The target was bS6, a protein of the small ribosomal subunit, from Chloroflexota. Its binding site lay mainly across a face of β-strands, bordered by loops and a helix, and offered a mixture of aliphatic, aromatic and charged side chains.

The target sequence was: MREYEMTFIITPDLEQEQIDATIEEVQKLVVSQGGQVSKTDVWGRRRLAYPIRKKREGYYVVMQMQLPPEALKELDHSLKLNESILRYLIVRTDK

The starting design, an 85-residue minibinder, was: DREKYRRLLRRVARVFRNALEDAEYLGDEDGFVDIMLNMFAVAAEYSPEFRREFERFLRRHKGAKDFAEFAAAMRELLEKALREQ

Modelled complex:
Amino acid sequence: MREYEMTFIITPDLEQEQIDATIEEVQKLVVSQGGQVSKTDVWGRRRLAYPIRKKREGYYVVMQMQLPPEALKELDHSLKLNESILRYLIVRTDK
Amino acid sequence: DREKYRRLLRRVARVFRNALEDAEYLGDEDGFVDIMLNMFAVAAEYSPEFRREFERFLRRHKGAKDFAEFAAAMRELLEKALREQ
């Protein structure tokens, strides 16, 4: 198990219920890969510095999690296919 | 608020350093750039000085295509801001 922090931006085109469901979906995805989510820090809806996929806003979430490093490739693949997520970045934090 | 700016800037710096030093970070280069620049933008909400530097940086590097060069420019912007906080 290693510690990671993920920042992701959810499309603004969703109702709040769908935004919450996306956050829960990501949490369940981490668990399905043998990990756990230790903290979810919602920064909320914010204006983007520039358009991403023609969106000018996004919903920012920062998530602290633990995963076996071999699970990162499948997590990355699943996040890449999620149409509700505009961008994400996962960094290791236990160095 | 100056204190919130300092906290955000230090968090952004930690993420930036960890992403560049960890070969296992995930996201393509676009994810790294887009997430980091938008974290810079959040910090810029709390410092007019940093906001001016950030906006100048965005104009100067519009359309940049070399990831290593752009990452080095982001590092320089961040390091300057850390010295001045």

All structures were computed, and every binding outcome was predicted from them rather than measured. Each step was made on, and compared with, the parent sequence, meaning the best design up to that point.

In the starting model, binder helix 2 lay across the site, with I35 against the target's strands and D34, L37 and N38 along the target loop around Y50. Helix 1 of the binder reached target E5, W43 and V91, the following loop met target R2, L72 and I90, and helix 3 touched target A49 through F54.

In the first step, the model indicated that L8M+F32L+E45W greatly weakened the interface. In the parent sequence, binder L8 had grazed target W43, F32 had rested on target L89, and E45 had formed a salt bridge with target R46. Tryptophan could not preserve that charge pair, and leucine offered less surface than phenylalanine. However, the variant could not be placed reliably on the target, and no single substitution could be blamed.

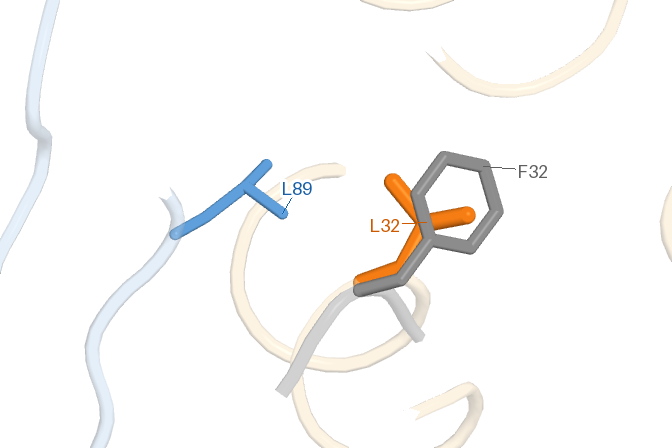
F32L beside target L89, with the old side chain in gray, the new one in orange and the target in blue. Dashes in these pictures mark polar contacts in a single prediction; the discussion ignores those that don't recur across predictions.

The verdict on L8I+R14Q+A19T, all in helix 1, was poorer predicted binding. Binder I8 and T19 settled against target W43 and V91, respectively, where their predecessors had made only glancing contact, while position 14 had no stable partner before or after. Binder K4 also came near the like-charged target R46. Repulsion may have outweighed the added packing, but the substitutions were not tested separately.

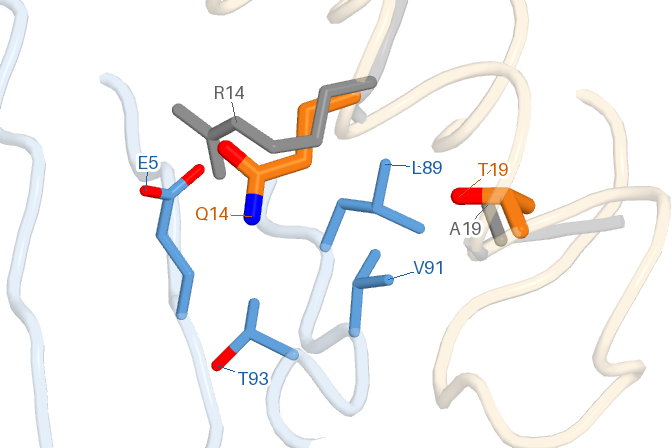
A19T and R14Q with target E5, L89, V91 and T93.

For binding to the target, L26V was predicted to be harmful. In the binder loop, valine retained the leucine's contacts with target L72 and I90, including the backbone hydrogen bond to I90, and also reached target D76. Since these interactions were preserved, the contacts did not explain the decline.

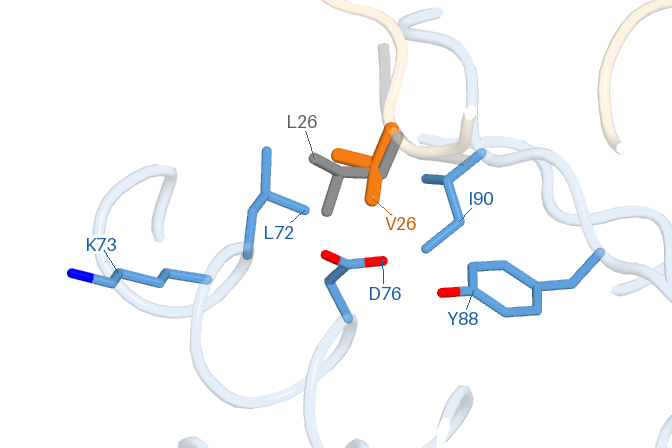
L26V with target L72, K73, D76, Y88 and I90.

In terms of modelled binding, the R51E variant was severely impaired. Neither side chain at this helix 3 position engaged the target steadily. Elsewhere, binder F32 lost contact with target L89, while L8 gained contact with target W43. The charge reversal may have acted indirectly, through the arrangement of the binder's helices, but the size of the loss remained unexplained.

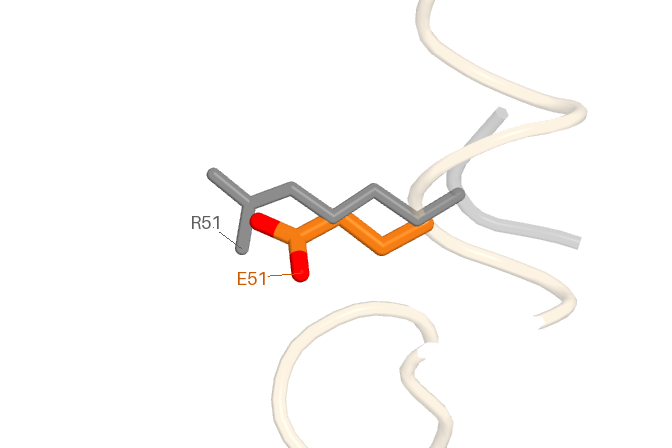
R51E, with no target residue near enough to be drawn.

The main finding for G31Q was that it greatly strengthened the predicted interaction. Glycine at this helix 2 position had scarcely reached target R87 and Y88, whereas glutamine lay against both and hydrogen-bonded to the Y88 backbone. Its side chain appeared to fill unused space while presenting a neutral amide to an available main-chain group. Binder L8 and M39 also engaged target W43, although L26 lost its backbone bond to target I90. This variant replaced the starting design as the parent sequence.

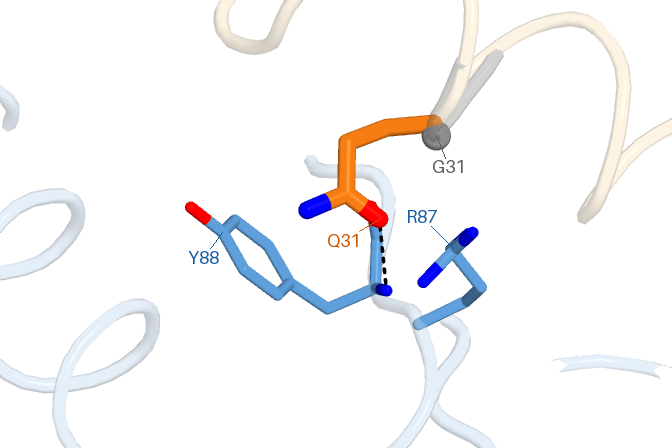
G31Q beside target R87 and Y88.

According to the model, R2Q+I35V+F54L left the strength of the interface about the same. Binder position 2 had no steady contact in either form. The smaller V35 gave up target I9 but kept T7, R87, Y88 and L89, while L54 lost the contact with target A49. New contacts from binder M39 to target T7 and from binder L58 to target Y50 may have compensated. The substitutions were not retained.

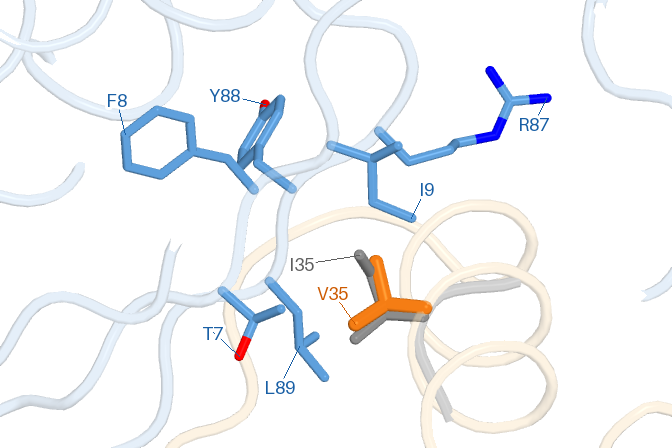
I35V among target T7, I9, R87, Y88 and L89.

The outcome of L37Q was much poorer predicted binding. The helix 2 leucine had lain against target Y50, and glutamine maintained that contact while adding a hydrogen bond. However, binder R11 lost its salt bridge to target E5 and approached the like-charged target K39, and binder M36 left target L89. A nonpolar partner probably suited the tyrosine ring better, since shielding an amide from water can cost more than a hydrogen bond repays.

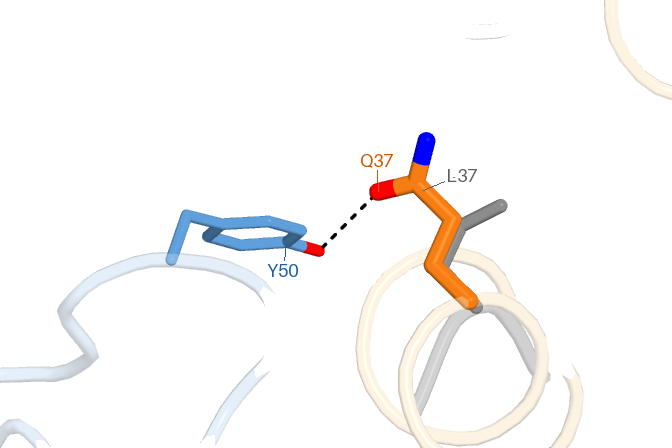
L37Q beside target Y50.

For predicted binding, L26V, now made in the presence of Q31, was inconsequential. Valine again touched target L72, D76 and I90, and it restored the backbone bond to I90 that this parent sequence lacked. Binder E24 also gained a salt bridge with target R92. These gains may have offset the cost seen earlier, suggesting that the effect depended on the surrounding sequence. Leucine was kept.

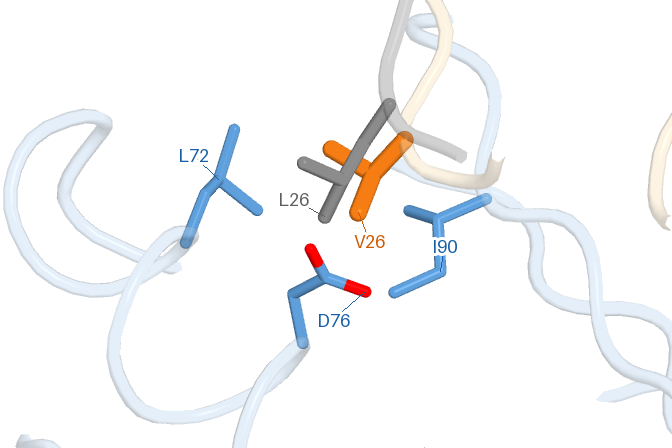
L26V with target L72, D76 and I90.

As to computed binding, the F32Y variant was impaired. Both rings, projecting from helix 2, contacted target L89, but nearby binder M36 lost its own contact with that leucine. The added hydroxyl may have been poorly accommodated in this nonpolar cluster.

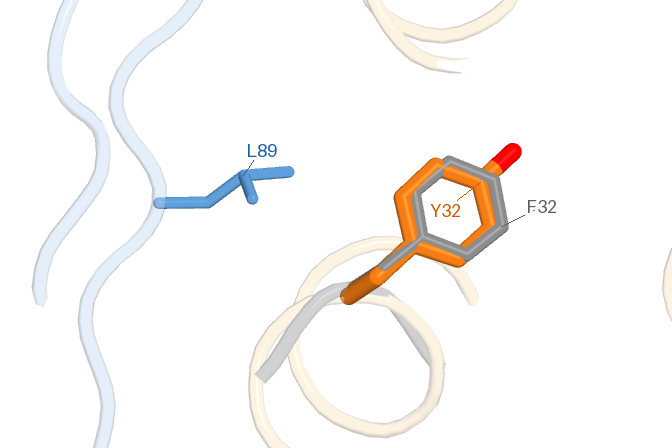
F32Y beside target L89.

The essential point about F54Y was that it greatly weakened the modelled interaction. Phenylalanine in helix 3 had sat against target A49, whereas tyrosine only brushed it, and binder M36 again parted from target L89. Because the earlier variant containing F54L had lost the A49 contact without a net penalty, the bulk or polarity of the hydroxyl seemed a likelier cause than the loosened contact alone.

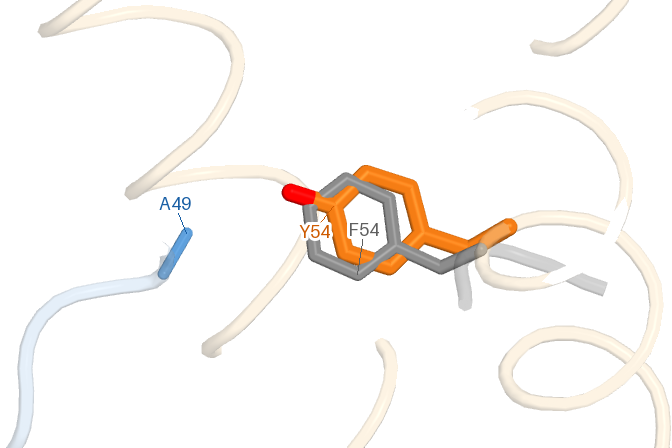
F54Y beside target A49.

The model suggested that R11N weakened the interface. From helix 1, arginine had formed salt bridges with target E5 and D41 and lain along target W43 and V62. Asparagine made only marginal contact with E5, and binder M39 also withdrew from W43. The short, neutral side chain apparently lacked both the reach and the charge for this acidic patch.

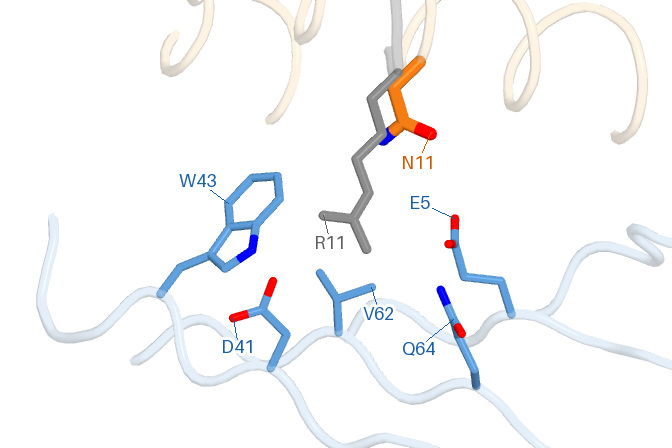
R11N with target E5, D41, W43, V62 and Q64.

The net result of E24T+L26Y+I35L was essentially unaffected predicted binding. Binder T24 lost the glutamate's salt bridge to target R2 and its hydrogen bond to target Y4. Binder Y26 kept target L72 and I90 and regained the backbone bond to I90, while L35 met the same residues as isoleucine. Either the lost polar contacts contributed little or the other changes balanced them. The parent sequence stayed as it was.

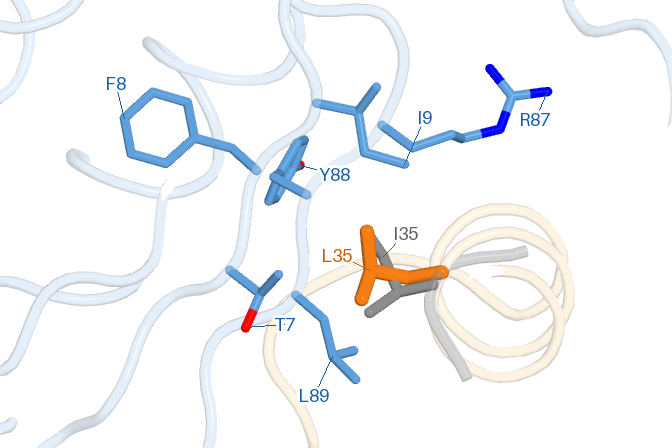
I35L among target T7, I9, R87, Y88 and L89.

For binding to the target, I35S was computed to be very harmful. Isoleucine had spanned target T7, I9, R87, Y88 and L89 at the centre of the site, and serine retained only L89. Binder M39 also shifted from target W43 to T7. Given that valine and leucine had been tolerated in combinations, the position appeared to need nonpolar bulk more than one exact shape.

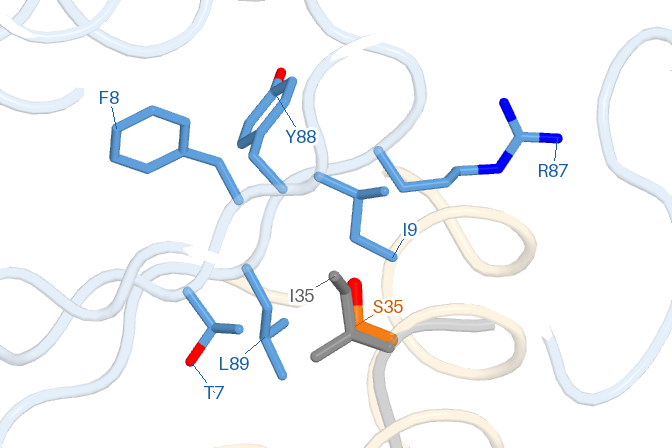
I35S among target T7, I9, R87, Y88 and L89.

In predicted binding, the Q31R variant was impaired. Arginine formed a salt bridge with target D76 and still contacted and hydrogen-bonded to target Y88. However, it gave up the glutamine's bond to the Y88 backbone and its contact with target R87, and binder M36 lost target L89. The new charge pair seemed a poor exchange for the fit of the amide.

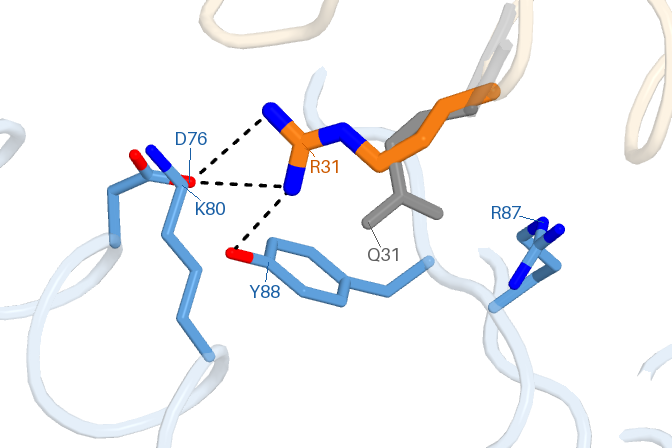
Q31R with target D76, K80, R87 and Y88.

The finding for D22G+D30R+M39R was that it strengthened the predicted interaction. In helix 2, M39 had rested on target W43, whereas R39 formed a salt bridge with target E5 and both touched and hydrogen-bonded to target T7. Binder R30 lay against target R87 despite their like charges, where aspartate had hardly reached it, and G22 shed faint contacts with target R92 and K95. In helix 1, A19 replaced N18 against target V91, and R11 left target W43. The polar contacts of R39 offered a plausible explanation, but no variant isolated them. All three substitutions were carried into the parent sequence.

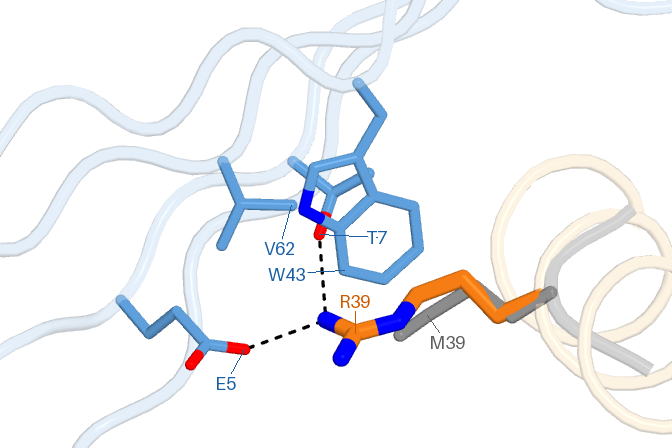
M39R with target E5, T7, W43 and V62.

In the model, V15T+G27A+Q31S greatly weakened the interface. Binder T15 kept target V91 and added a hydrogen bond to target E5, while A27, like the glycine before it, only skimmed the target near D76. Binder S31 hardly reached target R87 and Y88 and lacked the backbone bond, and R39 no longer packed against target T7. Shortening residue 31 was a likely contributor, given the earlier effect of G31Q, although the other substitutions could have shared the responsibility.

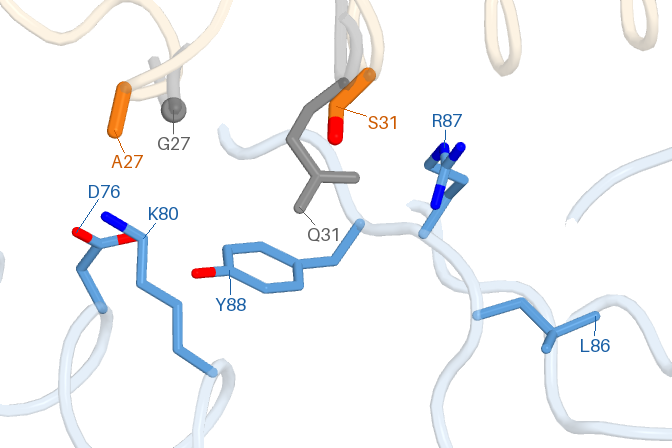
Q31S and G27A with target D76, K80, L86, R87 and Y88.

The conclusion on E24D+Y25W+I35V was that predicted binding hardly changed. Binder D24 exchanged the glutamate's salt bridges to target R2 and R92 for a backbone hydrogen bond with R92. Binder W25 leaned on target L89, whereas tyrosine had grazed target I90, and V35 again fell short of target I9. Gains and losses may have cancelled, and the variant was not adopted.

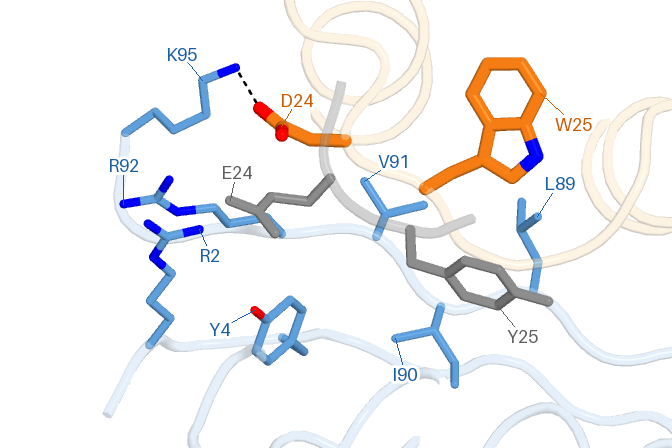
E24D and Y25W with target R2, Y4, L89, I90 and R92.

With respect to modelled binding, the N38M variant was about unchanged. Methionine in helix 2 lost the asparagine's hydrogen bonds to target Y60 and the A49 backbone, but kept contact with target I9, L48 and Y60 and added R46. Binder L37 and L58 gained target A49, while D34 lost target Y50 and M36 lost target L89. Added packing apparently made up for the polar bonds, and losing the M36 contact did not always bring a penalty. Asparagine was retained.

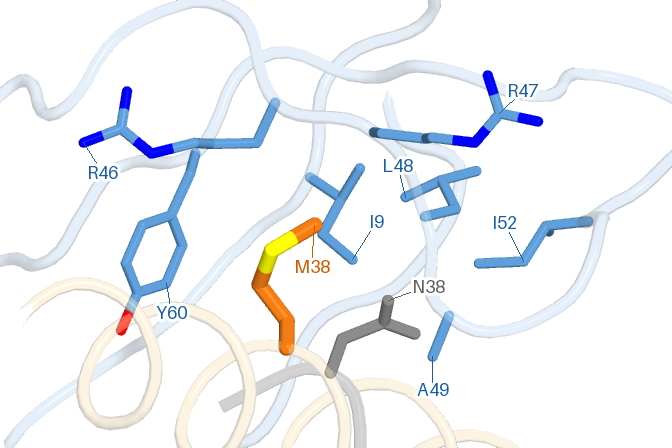
N38M with target I9, R46, L48, A49 and Y60.

The best design overall therefore carried D22G+D30R+G31Q+M39R. Its interface was modelled with confidence, and its predicted binding was far better than that of the starting design.

Its sequence was: DREKYRRLLRRVARVFRNALEGAEYLGDERQFVDIMLNRFAVAAEYSPEFRREFERFLRRHKGAKDFAEFAAAMRELLEKALREQ

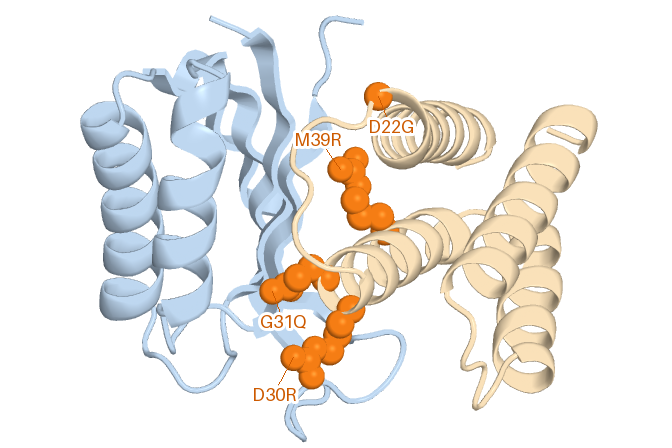
The final complex, with the target in pale blue, the binder in pale orange and the side chains that differ from the start as orange spheres.

Taken together, the predictions favored a binder anchored by helix 2 across the target's strands. They favored glutamine at binder position 31, reaching target R87 and the Y88 backbone, and an aliphatic side chain at 35, covering the patch around target T7 and L89. Around these, they preferred leucine at 37 against target Y50, and phenylalanine over tyrosine at 32 and 54, against target L89 and A49. Long, positive side chains suited the region around target E5, as supported directly for binder R11 and only in combination for R39. Binder position 38 accepted either asparagine or methionine, and loop positions 24 to 26 tolerated several combined changes, although valine at 26 depended on context.

The predictions disfavored small residues or arginine at binder position 31, serine at 35, a short neutral residue at 11, added polar groups at 32, 37 and 54, and charge reversal at 51, even though that residue made no steady contact with the target. An extra hydrogen bond or salt bridge was not sufficient in itself, and polar contacts accompanied better predicted binding where the central nonpolar packing was also preserved.